Biochemist: The target is glutaredoxin from Enterobacterales: MQIFDKIKKQINNNHVILYMKGNPKNPQCGFSDRTVKIILFYKIKFTYIDVLKNPDIRKYLPKYANWPTFPQLWVNKELIGGYDILYTLHNNGQLKNILNFKNII

The starting antibody Fv, numbered sequentially along each chain, is: VH: QVQLVQSGAEVKKPGASVKVSCKASGYDIILHFLHWVRQAPGQGLEWMGWITYADGDTNYAQKFQGRVTMTRDTSISTAYMELSRLRSDDTAVYYCARARSGLGGVRSGALDYWGQGTLVTVSS VL: DIQMTQSPSSLSASVGDRVTITCRASQSVRNALNWYQQKPGKAPKLLIYAASRLQSGVPSRFSGSGSGTDFTLTISSLQPEDFATYYCQQGYDLTSTFGQGTKVEIK

Structural biologist: All structures and binding outcomes here are predicted rather than measured.

Biochemist: Heavy-chain Arg100Gln/Gly109Leu replaces two residues that graze the target's Asn66. Does this variant bind more or less avidly?

Structural biologist: Less avidly than the start, by prediction. No reliable pose emerges, and neither mutation can be singled out.

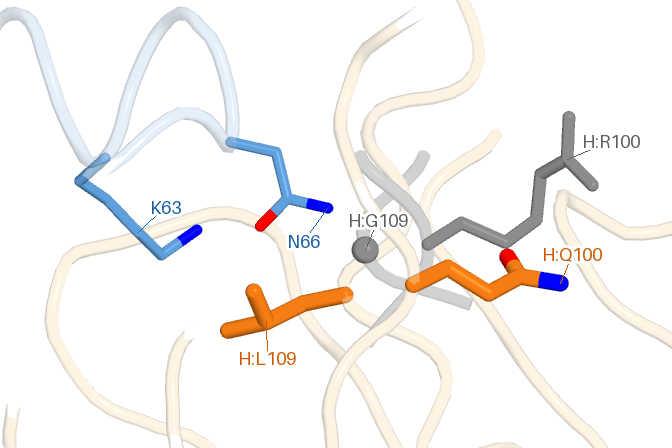
Heavy-chain Arg100Gln/Gly109Leu, with old side chains gray, new ones orange, and target Lys63 and Asn66 blue. The close-ups each come from a single predicted structure, whose polar contacts are dashed; the discussion ignores those that don't recur across predictions.

Biochemist: Heavy-chain Ser108 brushes target Asn66, and light-chain Asp93's backbone hydrogen-bonds to target Lys63. Does Ser108Val/Asp93Asn improve or worsen binding?

Structural biologist: It greatly worsens predicted binding, leaving no dependable pose. Losing negative charge near a lysine may hurt, but so might the valine.

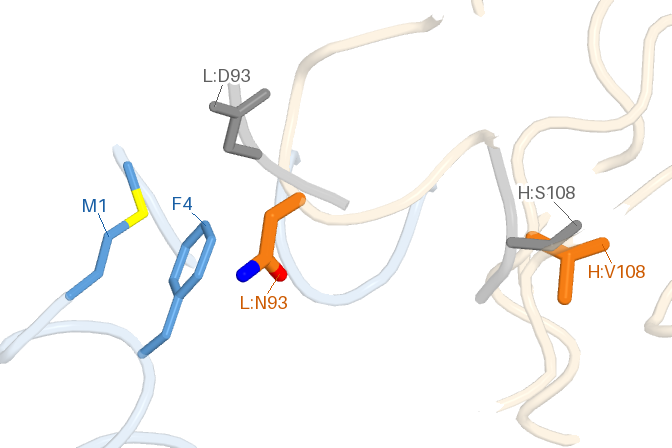
Heavy-chain Ser108Val/light-chain Asp93Asn, with target Met1 and Phe4.

Biochemist: Heavy-chain Arg107 lies against target Tyr64 and Ala65, hydrogen-bonding to the tyrosine's backbone. Light-chain Leu94 touches target Met1, Tyr60 and Lys63. How would Arg107Gln/Leu94Glu change engagement?

Structural biologist: It weakens modelled engagement. The pose is uncertain, and either mutation could be responsible.

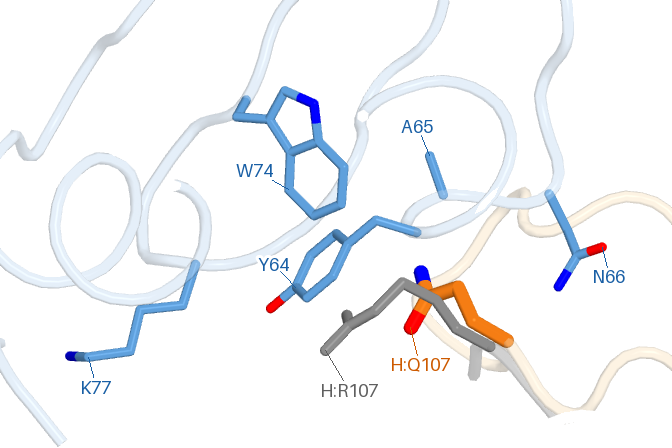
Heavy-chain Arg107Gln, with target Tyr64, Ala65 and Trp74.

Biochemist: After heavy-chain Arg107Val alone, at that same Tyr64 and Ala65 contact, is binding more or less avid?

Structural biologist: Far less avid, the prediction suggests, with no convincing pose. Valine probably lacks arginine's reach, and its side chain cannot hydrogen-bond.

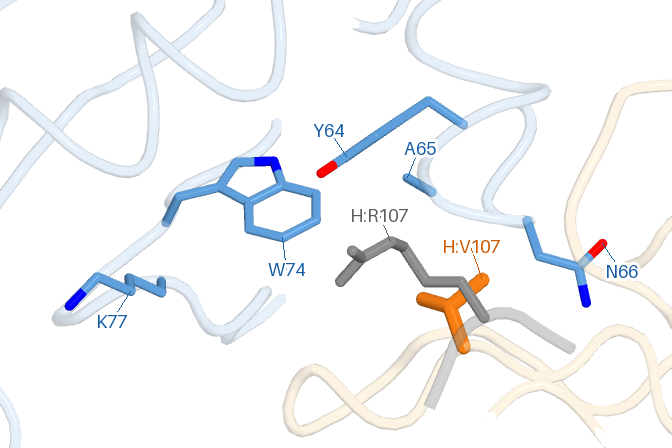
Heavy-chain Arg107Val, with target Tyr64, Ala65 and Trp74.

Biochemist: Can you tell me whether light-chain Leu94Arg, beside target Met1, Tyr60 and Lys63, improves or worsens binding?

Structural biologist: It sharply worsens computed binding. The new contacts are unclear, but the target's nearby lysines may repel arginine.

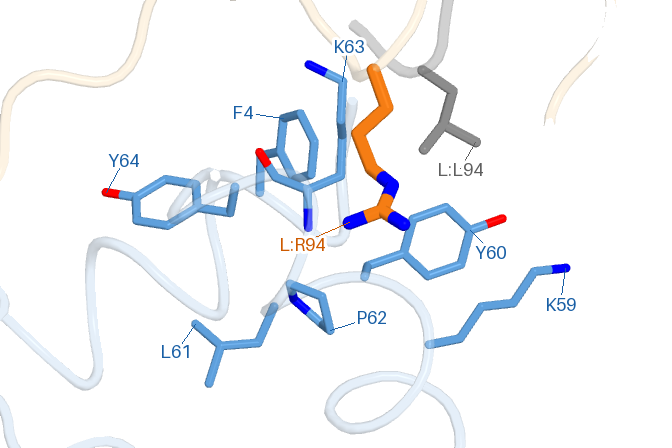
Light-chain Leu94Arg laid onto the earlier design's pose, with target Lys59, Tyr60 and Lys63.

Biochemist: Heavy-chain Thr52 rests against target Pro68. How would Thr52Val change engagement?

Structural biologist: It greatly weakens predicted engagement, and no trustworthy pose remains. The two side chains are similar in size, so the hydroxyl may matter, though the contacts don't show why.

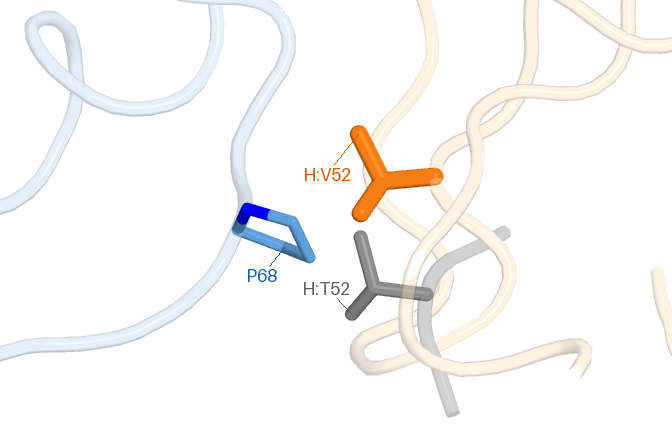
Heavy-chain Thr52Val, with target Pro68.

Biochemist: With light-chain Leu94Glu alone, replacing the leucine against target Met1, Tyr60 and Lys63, is binding more or less avid?

Structural biologist: Apparently neither; predicted binding is about the same. Glutamate keeps only the Met1 contact, and light-chain Gly91 loses its backbone hydrogen bond to target Lys63. Attraction to nearby lysines may compensate. This points to heavy-chain Arg107Gln as the likely liability in the earlier pair.

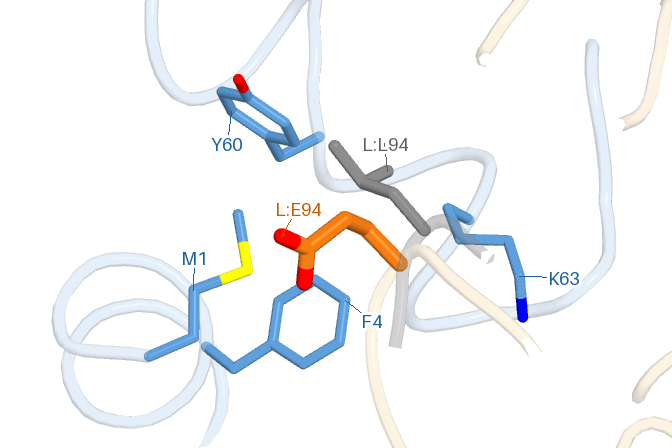
Light-chain Leu94Glu, with target Met1, Tyr60 and Lys63.

Biochemist: Heavy-chain Leu31 leans on target Trp67. Does Leu31His improve or worsen binding?

Structural biologist: It greatly improves predicted binding and becomes the running best. Histidine keeps the Trp67 contact and hydrogen-bonds to target Asp84, while light-chain Tyr92 now meets target Phe4. A polar ring seems to suit a spot between an aromatic residue and an acid.

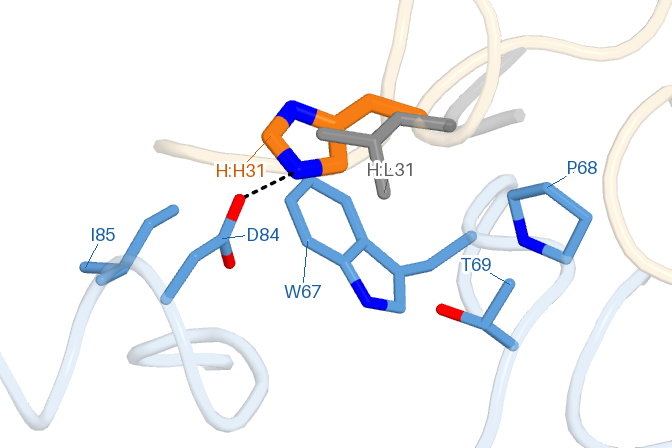
Heavy-chain Leu31His, with target Trp67 and Asp84.

Biochemist: On that background, how would heavy-chain Ser101Trp change engagement? The serine also touches target Trp67.

Structural biologist: It severely weakens modelled engagement, giving no reliable pose. Tryptophan is probably too bulky here.

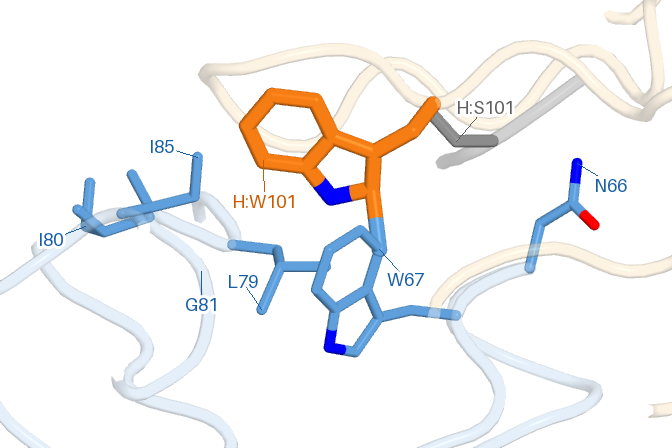
Heavy-chain Ser101Trp, with target Asn66, Trp67 and Ile85.

Biochemist: Light-chain Leu94 now contacts target Tyr60 and Lys63. After Leu94Asn, does the antibody bind more or less avidly?

Structural biologist: Less avidly than the running best, by prediction. Asparagine touches only Tyr60, and light-chain Tyr92 leaves target Phe4. Presumably it gives up hydrophobic packing without glutamate's compensating charge.

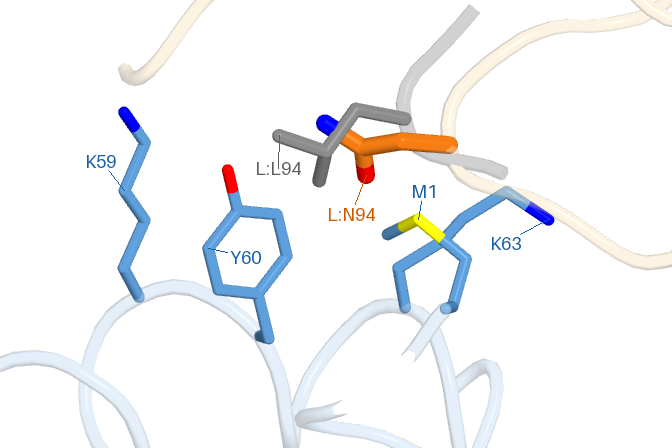
Light-chain Leu94Asn, with target Tyr60 and Lys63.

Biochemist: Heavy-chain Asp55 scarcely reaches target Lys21. Does Asp55Glu improve or worsen binding?

Structural biologist: It greatly improves computed binding and joins Leu31His in the running best. Glutamate forms salt bridges with target Lys21 and Arg58, probably because its extra methylene brings the charge within reach. Elsewhere, light-chain Leu94 gains contact with target Lys59, while heavy-chain Gly102 loses its backbone bond to target Ala65, and heavy-chain Arg107 its packing against target Tyr64.

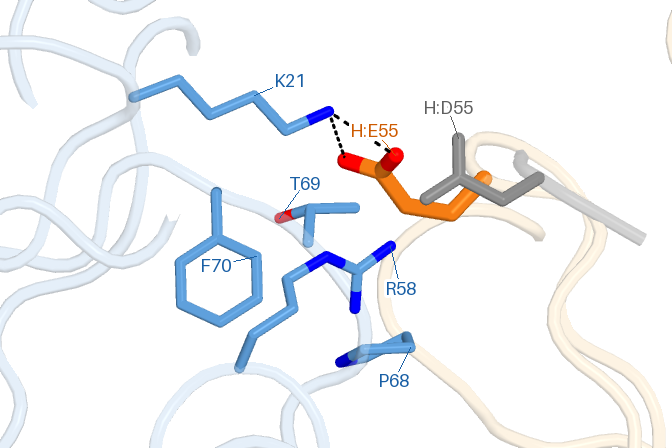
Heavy-chain Asp55Glu, with target Lys21 and Arg58.

Biochemist: Light-chain Leu94 sits against target Lys59, Tyr60 and Lys63, whereas light-chain Ser96 has no consistent partner. How would Leu94Ile/Ser96Asp change engagement?

Structural biologist: It strengthens predicted engagement, and both mutations enter the running best. Isoleucine retains Lys59 and Tyr60, and aspartate forms a salt bridge with Lys63. Heavy-chain Phe33 also meets that lysine, while heavy-chain Arg107 regains packing against target Tyr64 and adds a hydrogen bond to it. The salt bridge is a plausible contributor, but neither mutation is isolated.

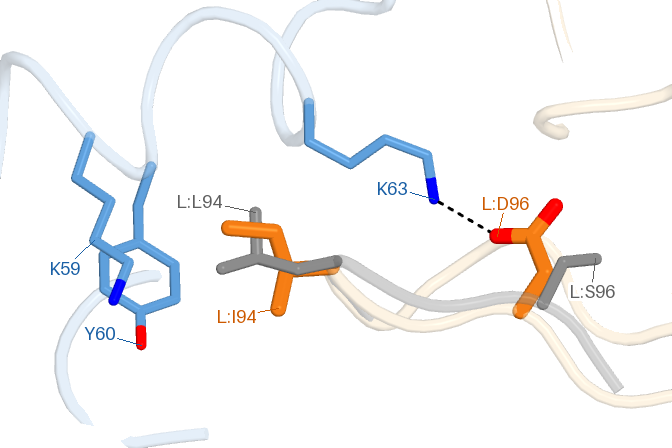
Light-chain Leu94Ile/Ser96Asp, with target Lys59, Tyr60 and Lys63.

Biochemist: Heavy-chain Gly109 now hydrogen-bonds through its backbone to target Asn66. After Gly109Val, is binding more or less avid?

Structural biologist: Far less avid, as modelled. Valine loses that bond and presses against target Lys63, which parts from heavy-chain Phe33 and light-chain Gly91. A side chain here probably crowds the lysine, which would also fit the earlier variant containing Gly109Leu.

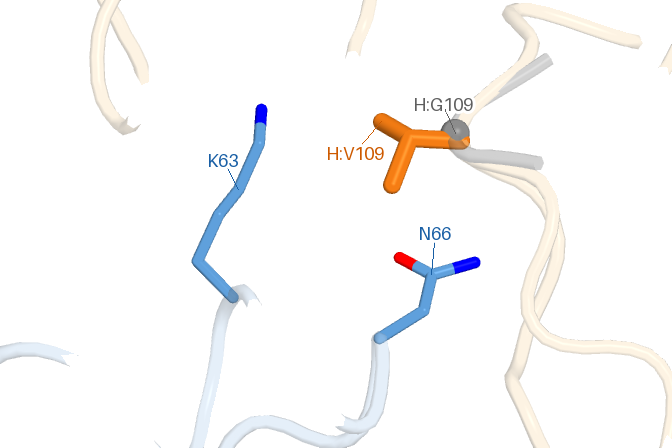
Heavy-chain Gly109Val, with target Lys63 and Asn66.

Biochemist: Heavy-chain Gly102 bonds backbone to backbone with target Asn66, and light-chain Ile94 touches target Lys59 and Tyr60. Does Gly102Asn/Ile94Val improve or worsen binding?

Structural biologist: It greatly worsens predicted binding. Asparagine keeps the backbone bond and adds packing and a hydrogen bond with target Ala65, while valine trades target Lys59 for Lys63. However, heavy-chain Arg107 loses a hydrogen bond to target Tyr64 and its packing against Ala65 and Trp74. Asparagine may displace the arginine, though valine's share is unknown.

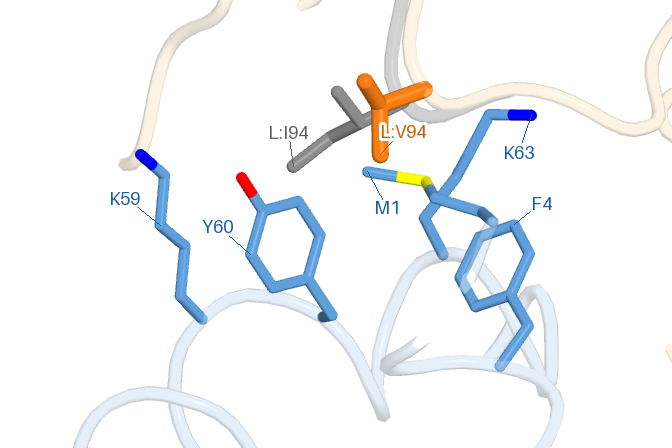
Light-chain Ile94Val, with target Lys59, Tyr60 and Lys63.

Biochemist: Heavy-chain Phe33 covers target Pro62, Lys63, Asn66 and Pro68, and heavy-chain Glu55 pairs with target Lys21 and Arg58. How would Phe33Leu/Glu55Ser change engagement?

Structural biologist: It sharply weakens computed engagement. Leucine misses Asn66, and serine loses both salt bridges. The links from heavy-chain His31 to target Asp84 and from heavy-chain Asp57 to target Arg58 also disappear. New packing elsewhere apparently cannot compensate, and either mutation may contribute.

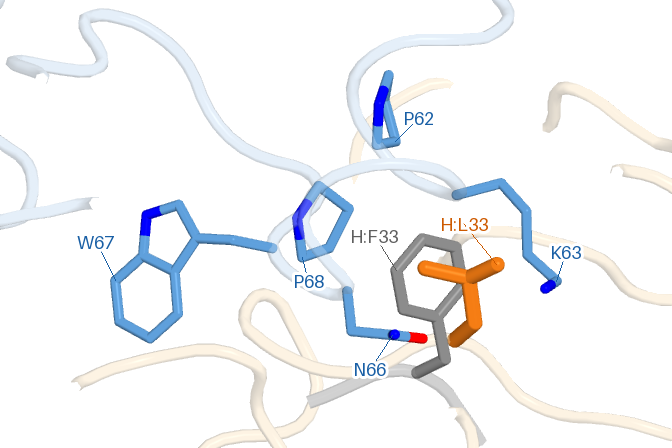
Heavy-chain Phe33Leu, with target Pro62, Lys63, Asn66 and Pro68.

Biochemist: Which variant ranks highest overall?

Structural biologist: The one carrying heavy-chain Leu31His/Asp55Glu and light-chain Leu94Ile/Ser96Asp, predicted to bind far better than the start: VH: QVQLVQSGAEVKKPGASVKVSCKASGYDIIHHFLHWVRQAPGQGLEWMGWITYAEGDTNYAQKFQGRVTMTRDTSISTAYMELSRLRSDDTAVYYCARARSGLGGVRSGALDYWGQGTLVTVSS VL: DIQMTQSPSSLSASVGDRVTITCRASQSVRNALNWYQQKPGKAPKLLIYAASRLQSGVPSRFSGSGSGTDFTLTISSLQPEDFATYYCQQGYDITDTFGQGTKVEIK

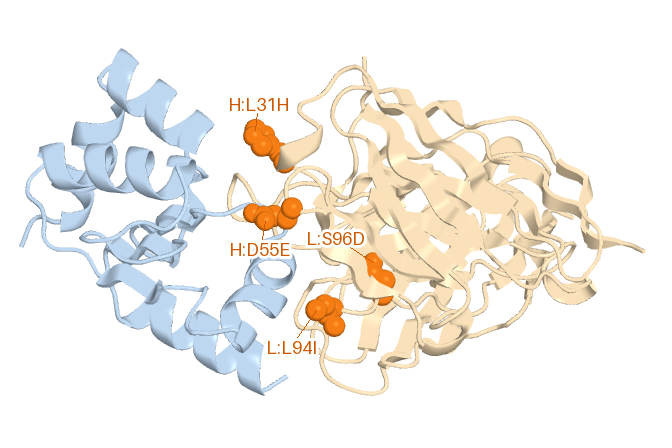
The whole final complex, with the target pale blue, the binder pale orange, and side chains that differ from the start as orange spheres.

Biochemist: So what does this target want from a binder?

Structural biologist: The predictions favor acids that reach its basic residues: heavy-chain Glu55 for target Lys21 and Arg58, and possibly light-chain Asp96 for target Lys63. Around target Trp67, they favor a hydrogen-bonding ring at heavy-chain position 31 and a small residue at 101. Heavy-chain Phe33 and Thr52 cover target Pro68, and the long, polar heavy-chain Arg107 spans target Tyr64, Ala65 and Trp74. Light-chain position 94 suits leucine or isoleucine against target Tyr60, and tolerates glutamate.

They disfavor arginine or asparagine at that light-chain position, valine at heavy-chain 52 or 107, and bulk at heavy-chain 101 or 109. Heavy-chain Gly109, and less certainly Gly102, look best left as glycines, letting the loop's backbone lie close against target Asn66.